User: The target is Protein yippee-like from Ectocarpus: MPRVLTRFIEEPQVFACANCKTHLSTEGNIESKDFTTQNGRGFLINKLINVTNGPSADRSLRTGMHVCQDVYCVTCDTNVGWKYIKAFNQTERYKVGNFVLDAVKVINYHWESVD

The starting design is a 94-residue minibinder: GNKLSEGKKVLKGKKYLLLVDYVIFLRGDKYAVQFIHAIRDKKTKKRLGQPMFLYDEFESLDELEKFLEKIDKNKEKYVDEILKKNYPFILEQV

Computed backbone of the complex, before any changes:
């Protein structure tokens, strides 16, 4: 018998893992759409669910040195973005505690899609 | 993870319909399936309760495919088991 592993989000604008459809966040959690990843557009987002965090690692980003943790879908282990743990430049410290969600790794899922 | 396929089922129980979306993917050396289950009243077609993600994994694709065939062959039993385990509040309303 299949078992419950992850939470379902019942809201109009859900971001789901493109690989396995696990819900990760909502549009209401977006702080900024002006971020980028190596794959294109990223969203600065204040909440992710149904994810696991990888180890902290130093990253040289366009805006300076940061400490980040990659973030993975708990269901299928797809890397969906990262969490900002530390920002060395003071102007970038507003990112700490937030995530970048990689737009190509998610789909915008409307639950009222066809039965 | 590596998505392999996806599909949909409508399973007719005695009093309820169980709508099933699923995605099959590789996770390590296992074949995994992510389900979305939704219950509807068979007569009114109204959704009962919140949809749920359900998960299972198998050692081989053959085992996974046999499980999906078992669901198709035993639709009423599967719907009853899902209701008892995951949606007991629907059964209590009767």
């Amino acid at each position: 018998m299949p078992r419950v592993l992850t939470r379902f989000i019942e809201e109009p604008q859900v971001f789901a893992c493109a690989n396995c459809k696990t819900h990760l966040s909502t549009e209401g959690n977006i702080e900024s759409k002006d971020f980028t990843t190596q794959n294109g557009r990223g969203f600065l987002i204040n909440k992710l669910i149904n994810v696991t965090n990888g180890p902290s690692a130093d990253r040289s980003l366009r805006t300076g040195m940061h400490v980040c943790q990659d973030v993975y879908c708990v269901t299928c282990d797809t890397n969906v973005g990262w969490k900002y743990i530390k920002a060395f430049n003071q102007t970038e410290r507003y990112k700490v505690g937030n995530f970048v969600l990689d737009a190509v790794k998610v789909i915008n899922y409307h639950w009222e899609s066809v039965d | 993870g590596n998505k392999l396929s996806e599909g949909k089922k409508v399973l007719k129980g005695k009093k309820y319909l169980l709508l099933v979306d699923y995605v099959i993917f590789l996770r390590g050396d296992k074949y995994a399936v992510q389900f979305i289950h939704a219950i509807r009243d068979k007569k009114t077609k109204k959704r009962l309760g919140q949809p749920m993600f359900l998960y299972d994994e198998f050692e081989s694709l053959d085992e996974l495919e046999k499980f999906l065939e078992k669901i198709d062959k035993n639709k009423e039993k599967y719907v009853d088991e899902i209701l008892k385990k995951n949606y007991p509040f629907i059964l209590e309303q009767v």

How does it sit on the target?

Expert: Binder strand 4 runs along the target's N-terminal segment, while the binder's helices meet target M1 and P2. Strands 2 and 3 cover target loops around C20, T75 and W111. These structures and the binding effects that follow, however believable, are computed and not measured.

Each variant is compared with the incumbent, the best design so far, and its substitutions carry forward only if it does better.

User: What does L54Q do?

Expert: Binder L54, on strand 4, rests against target P2, R3 and V4. The substitution is predicted to be damaging. Glutamine holds no lasting contact, and neighbouring binder Y55 loses its backbone hydrogen bond to target R3. Leucine's nonpolar packing probably keeps the two backbones aligned.

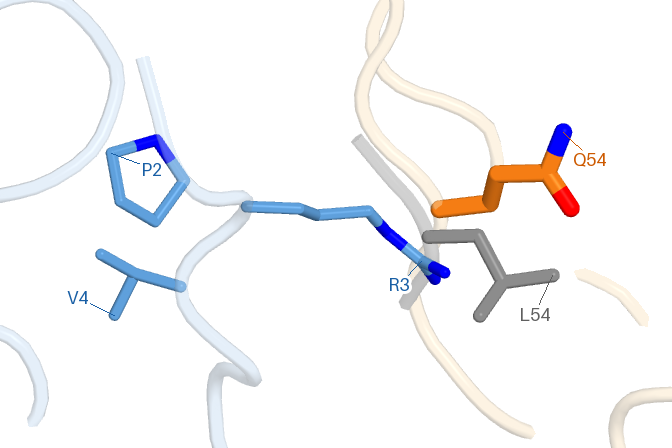
Binder L54Q is shown beside target P2, R3 and V4, with the old side chain gray, the new one orange and target residues blue. These views use one predicted model apiece and draw its polar contacts as dashes; some don't hold up in repeat predictions, and the text doesn't count them.

User: And Y55D, next door?

Expert: Besides its backbone bond, binder Y55 lies against target R3, L5 and T75. Aspartate is predicted to be severely damaging. It forms a salt bridge with target R3, but the backbone bond and packing disappear, as does binder R27's salt bridge to target D77. A charge pair apparently cannot replace a ring spanning separate target loops.

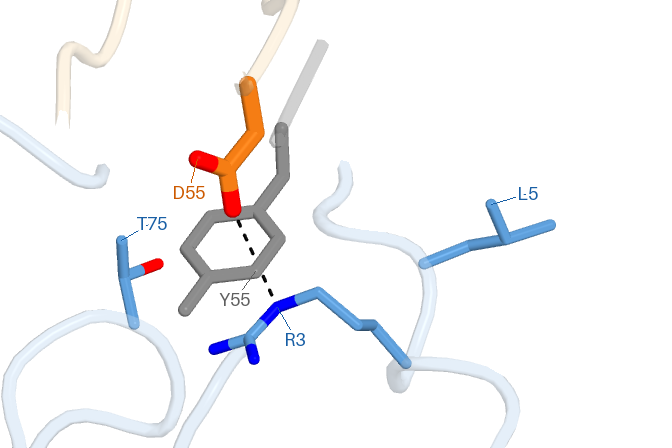
Binder Y55D appears with target R3, L5 and T75.

User: What about G1L with L54Q?

Expert: Binder G1, at the chain's tip, grazes target N19 and T78, while L54 covers target P2 to V4. This pair is predicted to be damaging. The new leucine settles against target N19, but glutamine again makes no stable contact. Since L54Q also hurts alone, it is the likely cause.

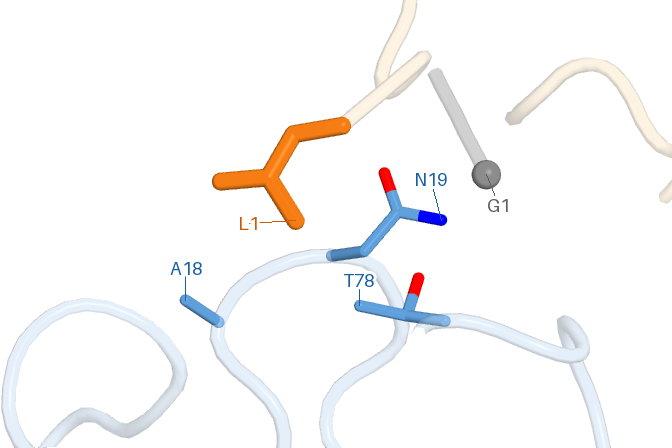
Binder G1L is shown near target A18, N19 and T78, with the old binder laid onto the new pose.

User: How does D56W fare?

Expert: Binder D56, on strand 4, leans on target P2. The prediction is strongly damaging. Tryptophan only brushes target M1 and P2, and binder F25 and R27 stop packing against target T75. The bulky ring probably fits poorly and unsettles the neighbouring strands.

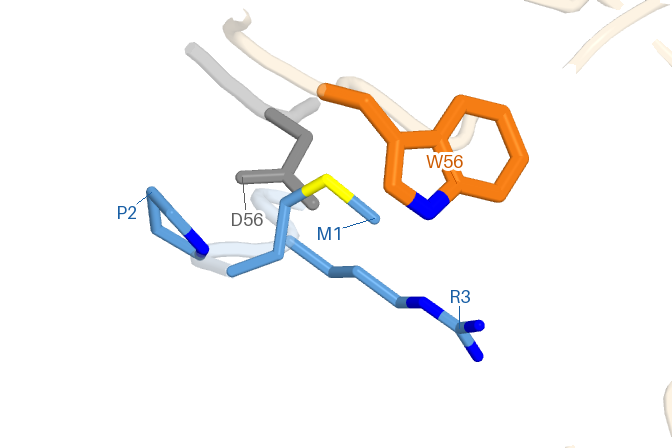
Binder D56W is drawn beside target M1, P2 and R3.

User: What happens with I36L?

Expert: Binder I36, on strand 3, touches target Y109 and W111. Leucine is predicted to be advantageous, making this variant the incumbent. It nestles against target F8 and W111, and binder K8 gains a salt bridge to target E112. Moving the branch point outward may fit these aromatic rings better while keeping the position hydrophobic.

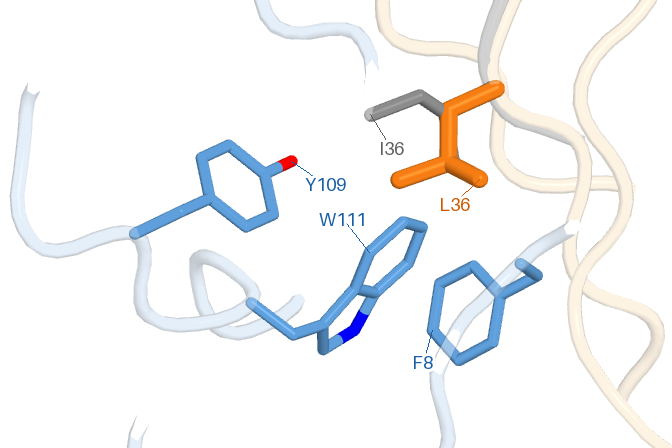
Binder I36L appears with target F8, Y109 and W111.

User: And Q34N together with N86Y?

Expert: Binder Q34, on strand 3, hydrogen-bonds to target T22 and touches T75; binder N86, on helix 2, scarcely reaches target V4. The combination is predicted to be advantageous and joins I36L in the incumbent. The shorter asparagine keeps glutamine's contacts and adds a hydrogen bond to the target C20 backbone. Tyrosine bonds to the target P2 backbone and lies against V4. Either could explain the gain, as neither is tested alone.

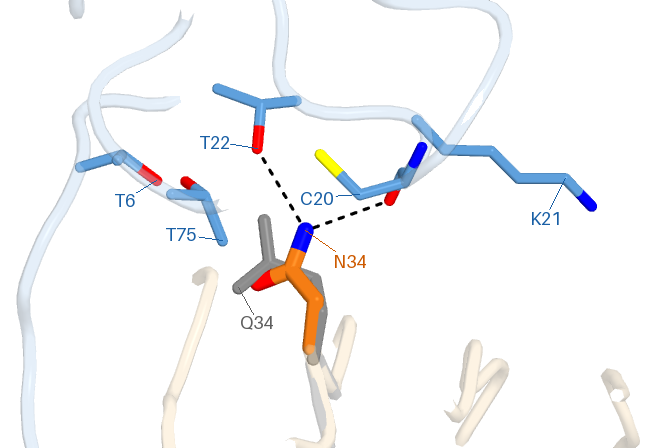
Binder Q34N is shown among target residues including C20, T22 and T75.

User: What about D56E with K85N?

Expert: Binder D56 contacts target P2, and binder K85, on helix 2, contacts target M1. Together the substitutions are predicted to be tolerated, leaving the incumbent unchanged. Glutamate retains the proline contact and adds a salt bridge to target R3, while asparagine hardly reaches target M1. These effects may cancel, or both may be small.

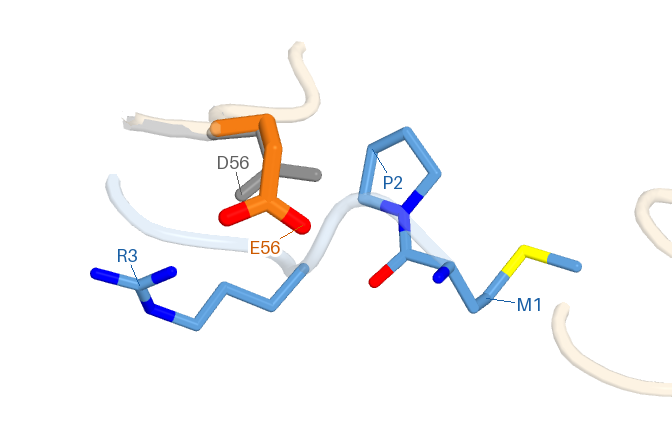
Binder D56E appears beside target M1, P2 and R3.

User: How do L54Y and Y86Q behave together?

Expert: Binder L54 covers target P2 to V4, and binder Y86 engages target P2 and V4. Replacing both is predicted to be damaging. Neither newcomer keeps a lasting contact, and binder Y55 loses its backbone bond to target R3. The hold on the target's N-terminus seems to loosen, though each substitution's share is unclear.

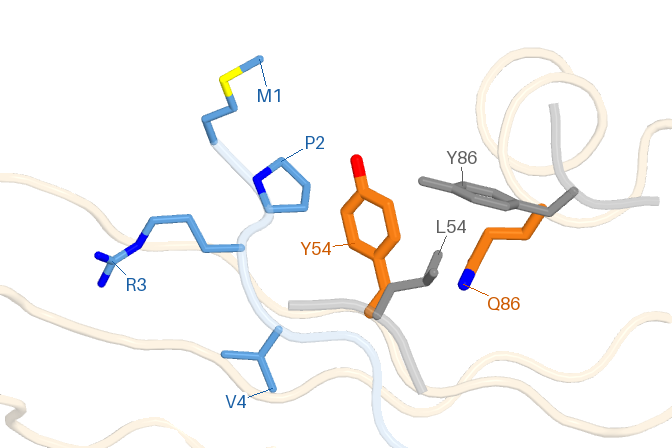
Binder L54Y and Y86Q are drawn with target M1 through V4.

User: What does A38W do?

Expert: Binder A38, on strand 3, sits against target W111. Tryptophan is predicted to be tolerated, with no gain. It finds no stable partner on the target, so its bulk may simply point away from the interface.

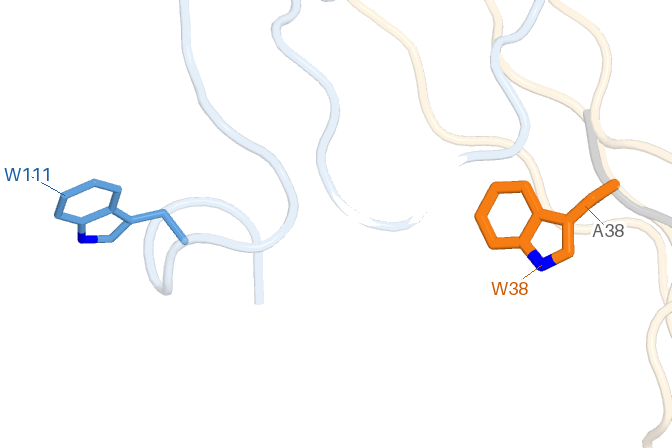
Binder A38W is shown with target W111.

User: And E6Y plus Y78L?

Expert: Binder E6, on strand 1, forms a salt bridge with target K21; binder Y78, on helix 2, now only skims target P2. The variant is predicted to be damaging. The new tyrosine hardly meets the lysine, leucine has no lasting contact, and binder F35 and F67 let go of target P2. Lost charge pairing, looser packing around the proline, or both could be responsible.

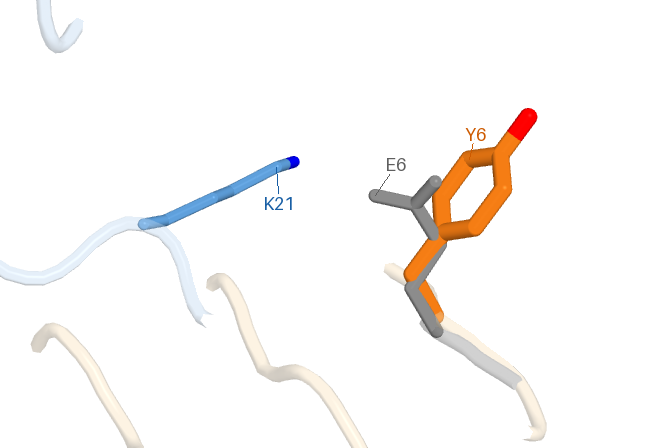
Binder E6Y appears beside target K21.

User: What about D56E alone?

Expert: Binder D56 rests on target P2. Lengthening it is predicted to be tolerated, and the incumbent stays. Glutamate keeps that contact and again pairs with target R3. The salt bridge seems to add little, perhaps because water competes for these charges.

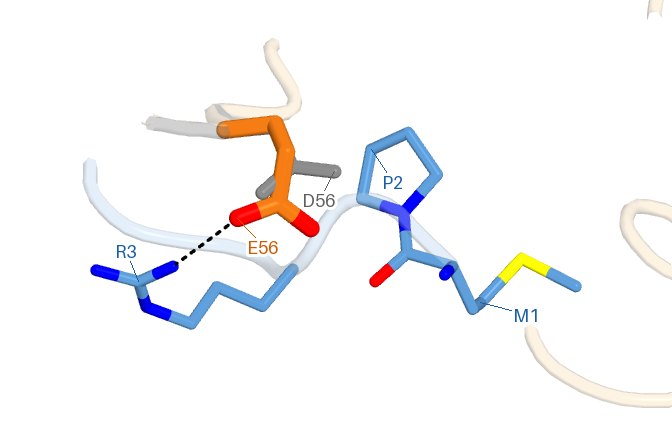
Binder D56E is drawn with target M1, P2 and R3.

User: How does V10K fare?

Expert: Binder V10, on strand 1, has no regular contact with the target. The change is predicted to be neutral. Lysine makes none either, so this position probably lies outside the interface.

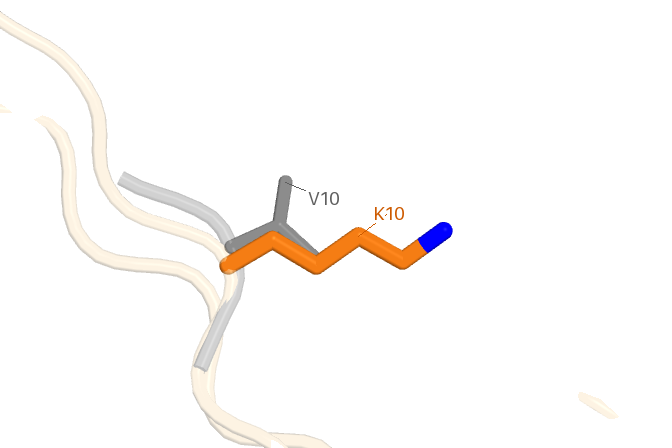
Binder V10K is shown with no target residue near enough to draw.

User: What happens with A38L and P51Y?

Expert: Binder A38 touches target W111, and binder P51, in the loop before strand 4, touches target F8. This pairing is predicted to be highly damaging. Leucine stays on the tryptophan, but tyrosine meets target V4 instead, the binder shifts, and its R27 loses bonds to target V74 and D77. Proline's rigidity may help position the strand, although neither substitution is isolated.

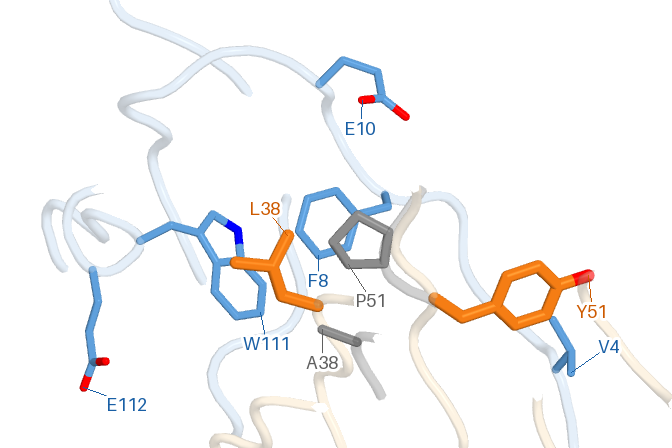
Binder P51Y and A38L appear with target residues including V4, F8 and W111.

User: And L19A?

Expert: Binder L19, on strand 2, lacks a persistent target contact. Trimming it is predicted to be tolerated. Alanine leaves the contacts unchanged, suggesting that the interface does not depend on this side chain.

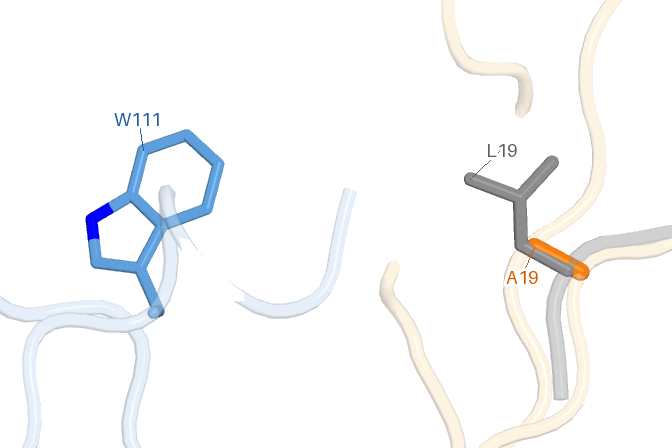
Binder L19A is drawn with target W111.

User: What about R27G with F53L?

Expert: Binder R27, on strand 2, hydrogen-bonds to the backbone of target V74 and T75 and pairs with target D77. Binder F53, on strand 4, lies against target R7, F8 and H23. The predicted effect is severely damaging. Glycine loses all of arginine's contacts, while leucine keeps target F8 and H23 but drops R7. Removing the polar anchor is a plausible cause, but the lost ring may contribute.

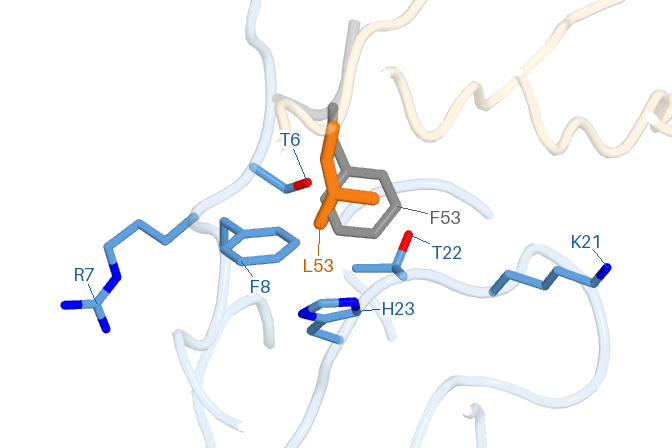
Binder F53L is shown among target residues including R7, F8 and H23.

User: What does K3F do?

Expert: Binder K3, in the opening loop, hydrogen-bonds through its backbone to target N19. Phenylalanine is predicted to be tolerated, without benefit. The bond persists, presumably because it needs no particular side chain.

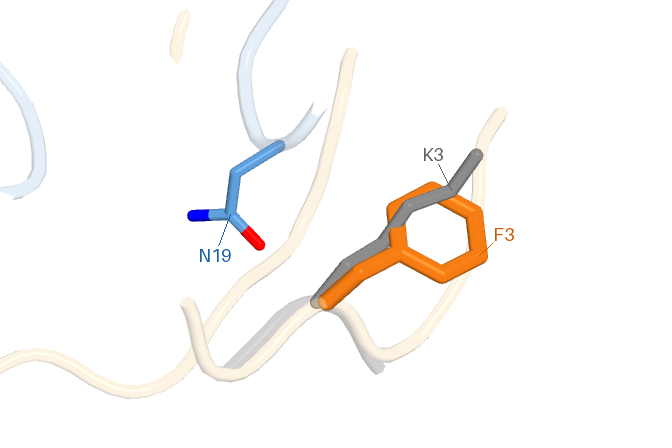
Binder K3F appears beside target N19.

User: Which design is best overall, and what does this target want?

Expert: The incumbent carrying Q34N, I36L and N86Y has a confidently modelled interface and is predicted to bind better than the start: GNKLSEGKKVLKGKKYLLLVDYVIFLRGDKYAVNFLHAIRDKKTKKRLGQPMFLYDEFESLDELEKFLEKIDKNKEKYVDEILKKYYPFILEQV

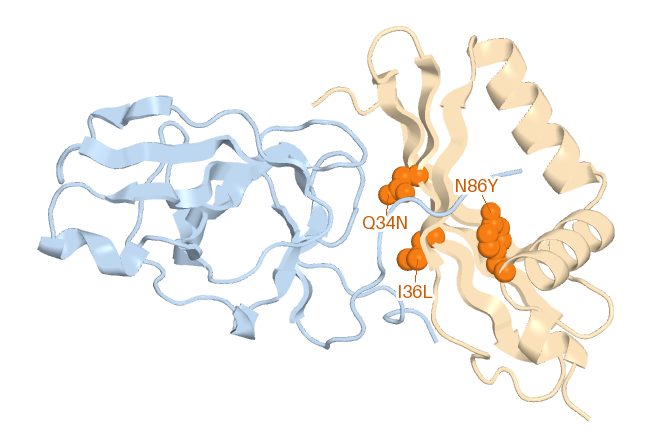
The whole final complex shows the target pale blue, the binder pale orange and side chains that differ from the start as orange spheres.

The predictions favor a binder strand held against the target's N-terminus, with leucine at 54 and tyrosine at 55 supplying packing and a backbone hydrogen bond. They prefer leucine to isoleucine at binder 36, against target F8 and W111. Binder N34 and Y86 are favored as a pair, each offering a hydrogen bond to the target's backbone.

Binder R27 facing target D77, binder E6 facing target K21, and binder P51 and F53 on target F8 also look worth keeping, though that evidence comes from paired substitutions. Binder positions 3, 10 and 19 accept the changes tried, and 38 accepts tryptophan.

The predictions argue against glutamine at binder 54, aspartate at 55 and tryptophan at 56, where either acidic residue serves. Above all, they favor keeping close packing and backbone hydrogen bonds over trading them for bulk or a new salt bridge.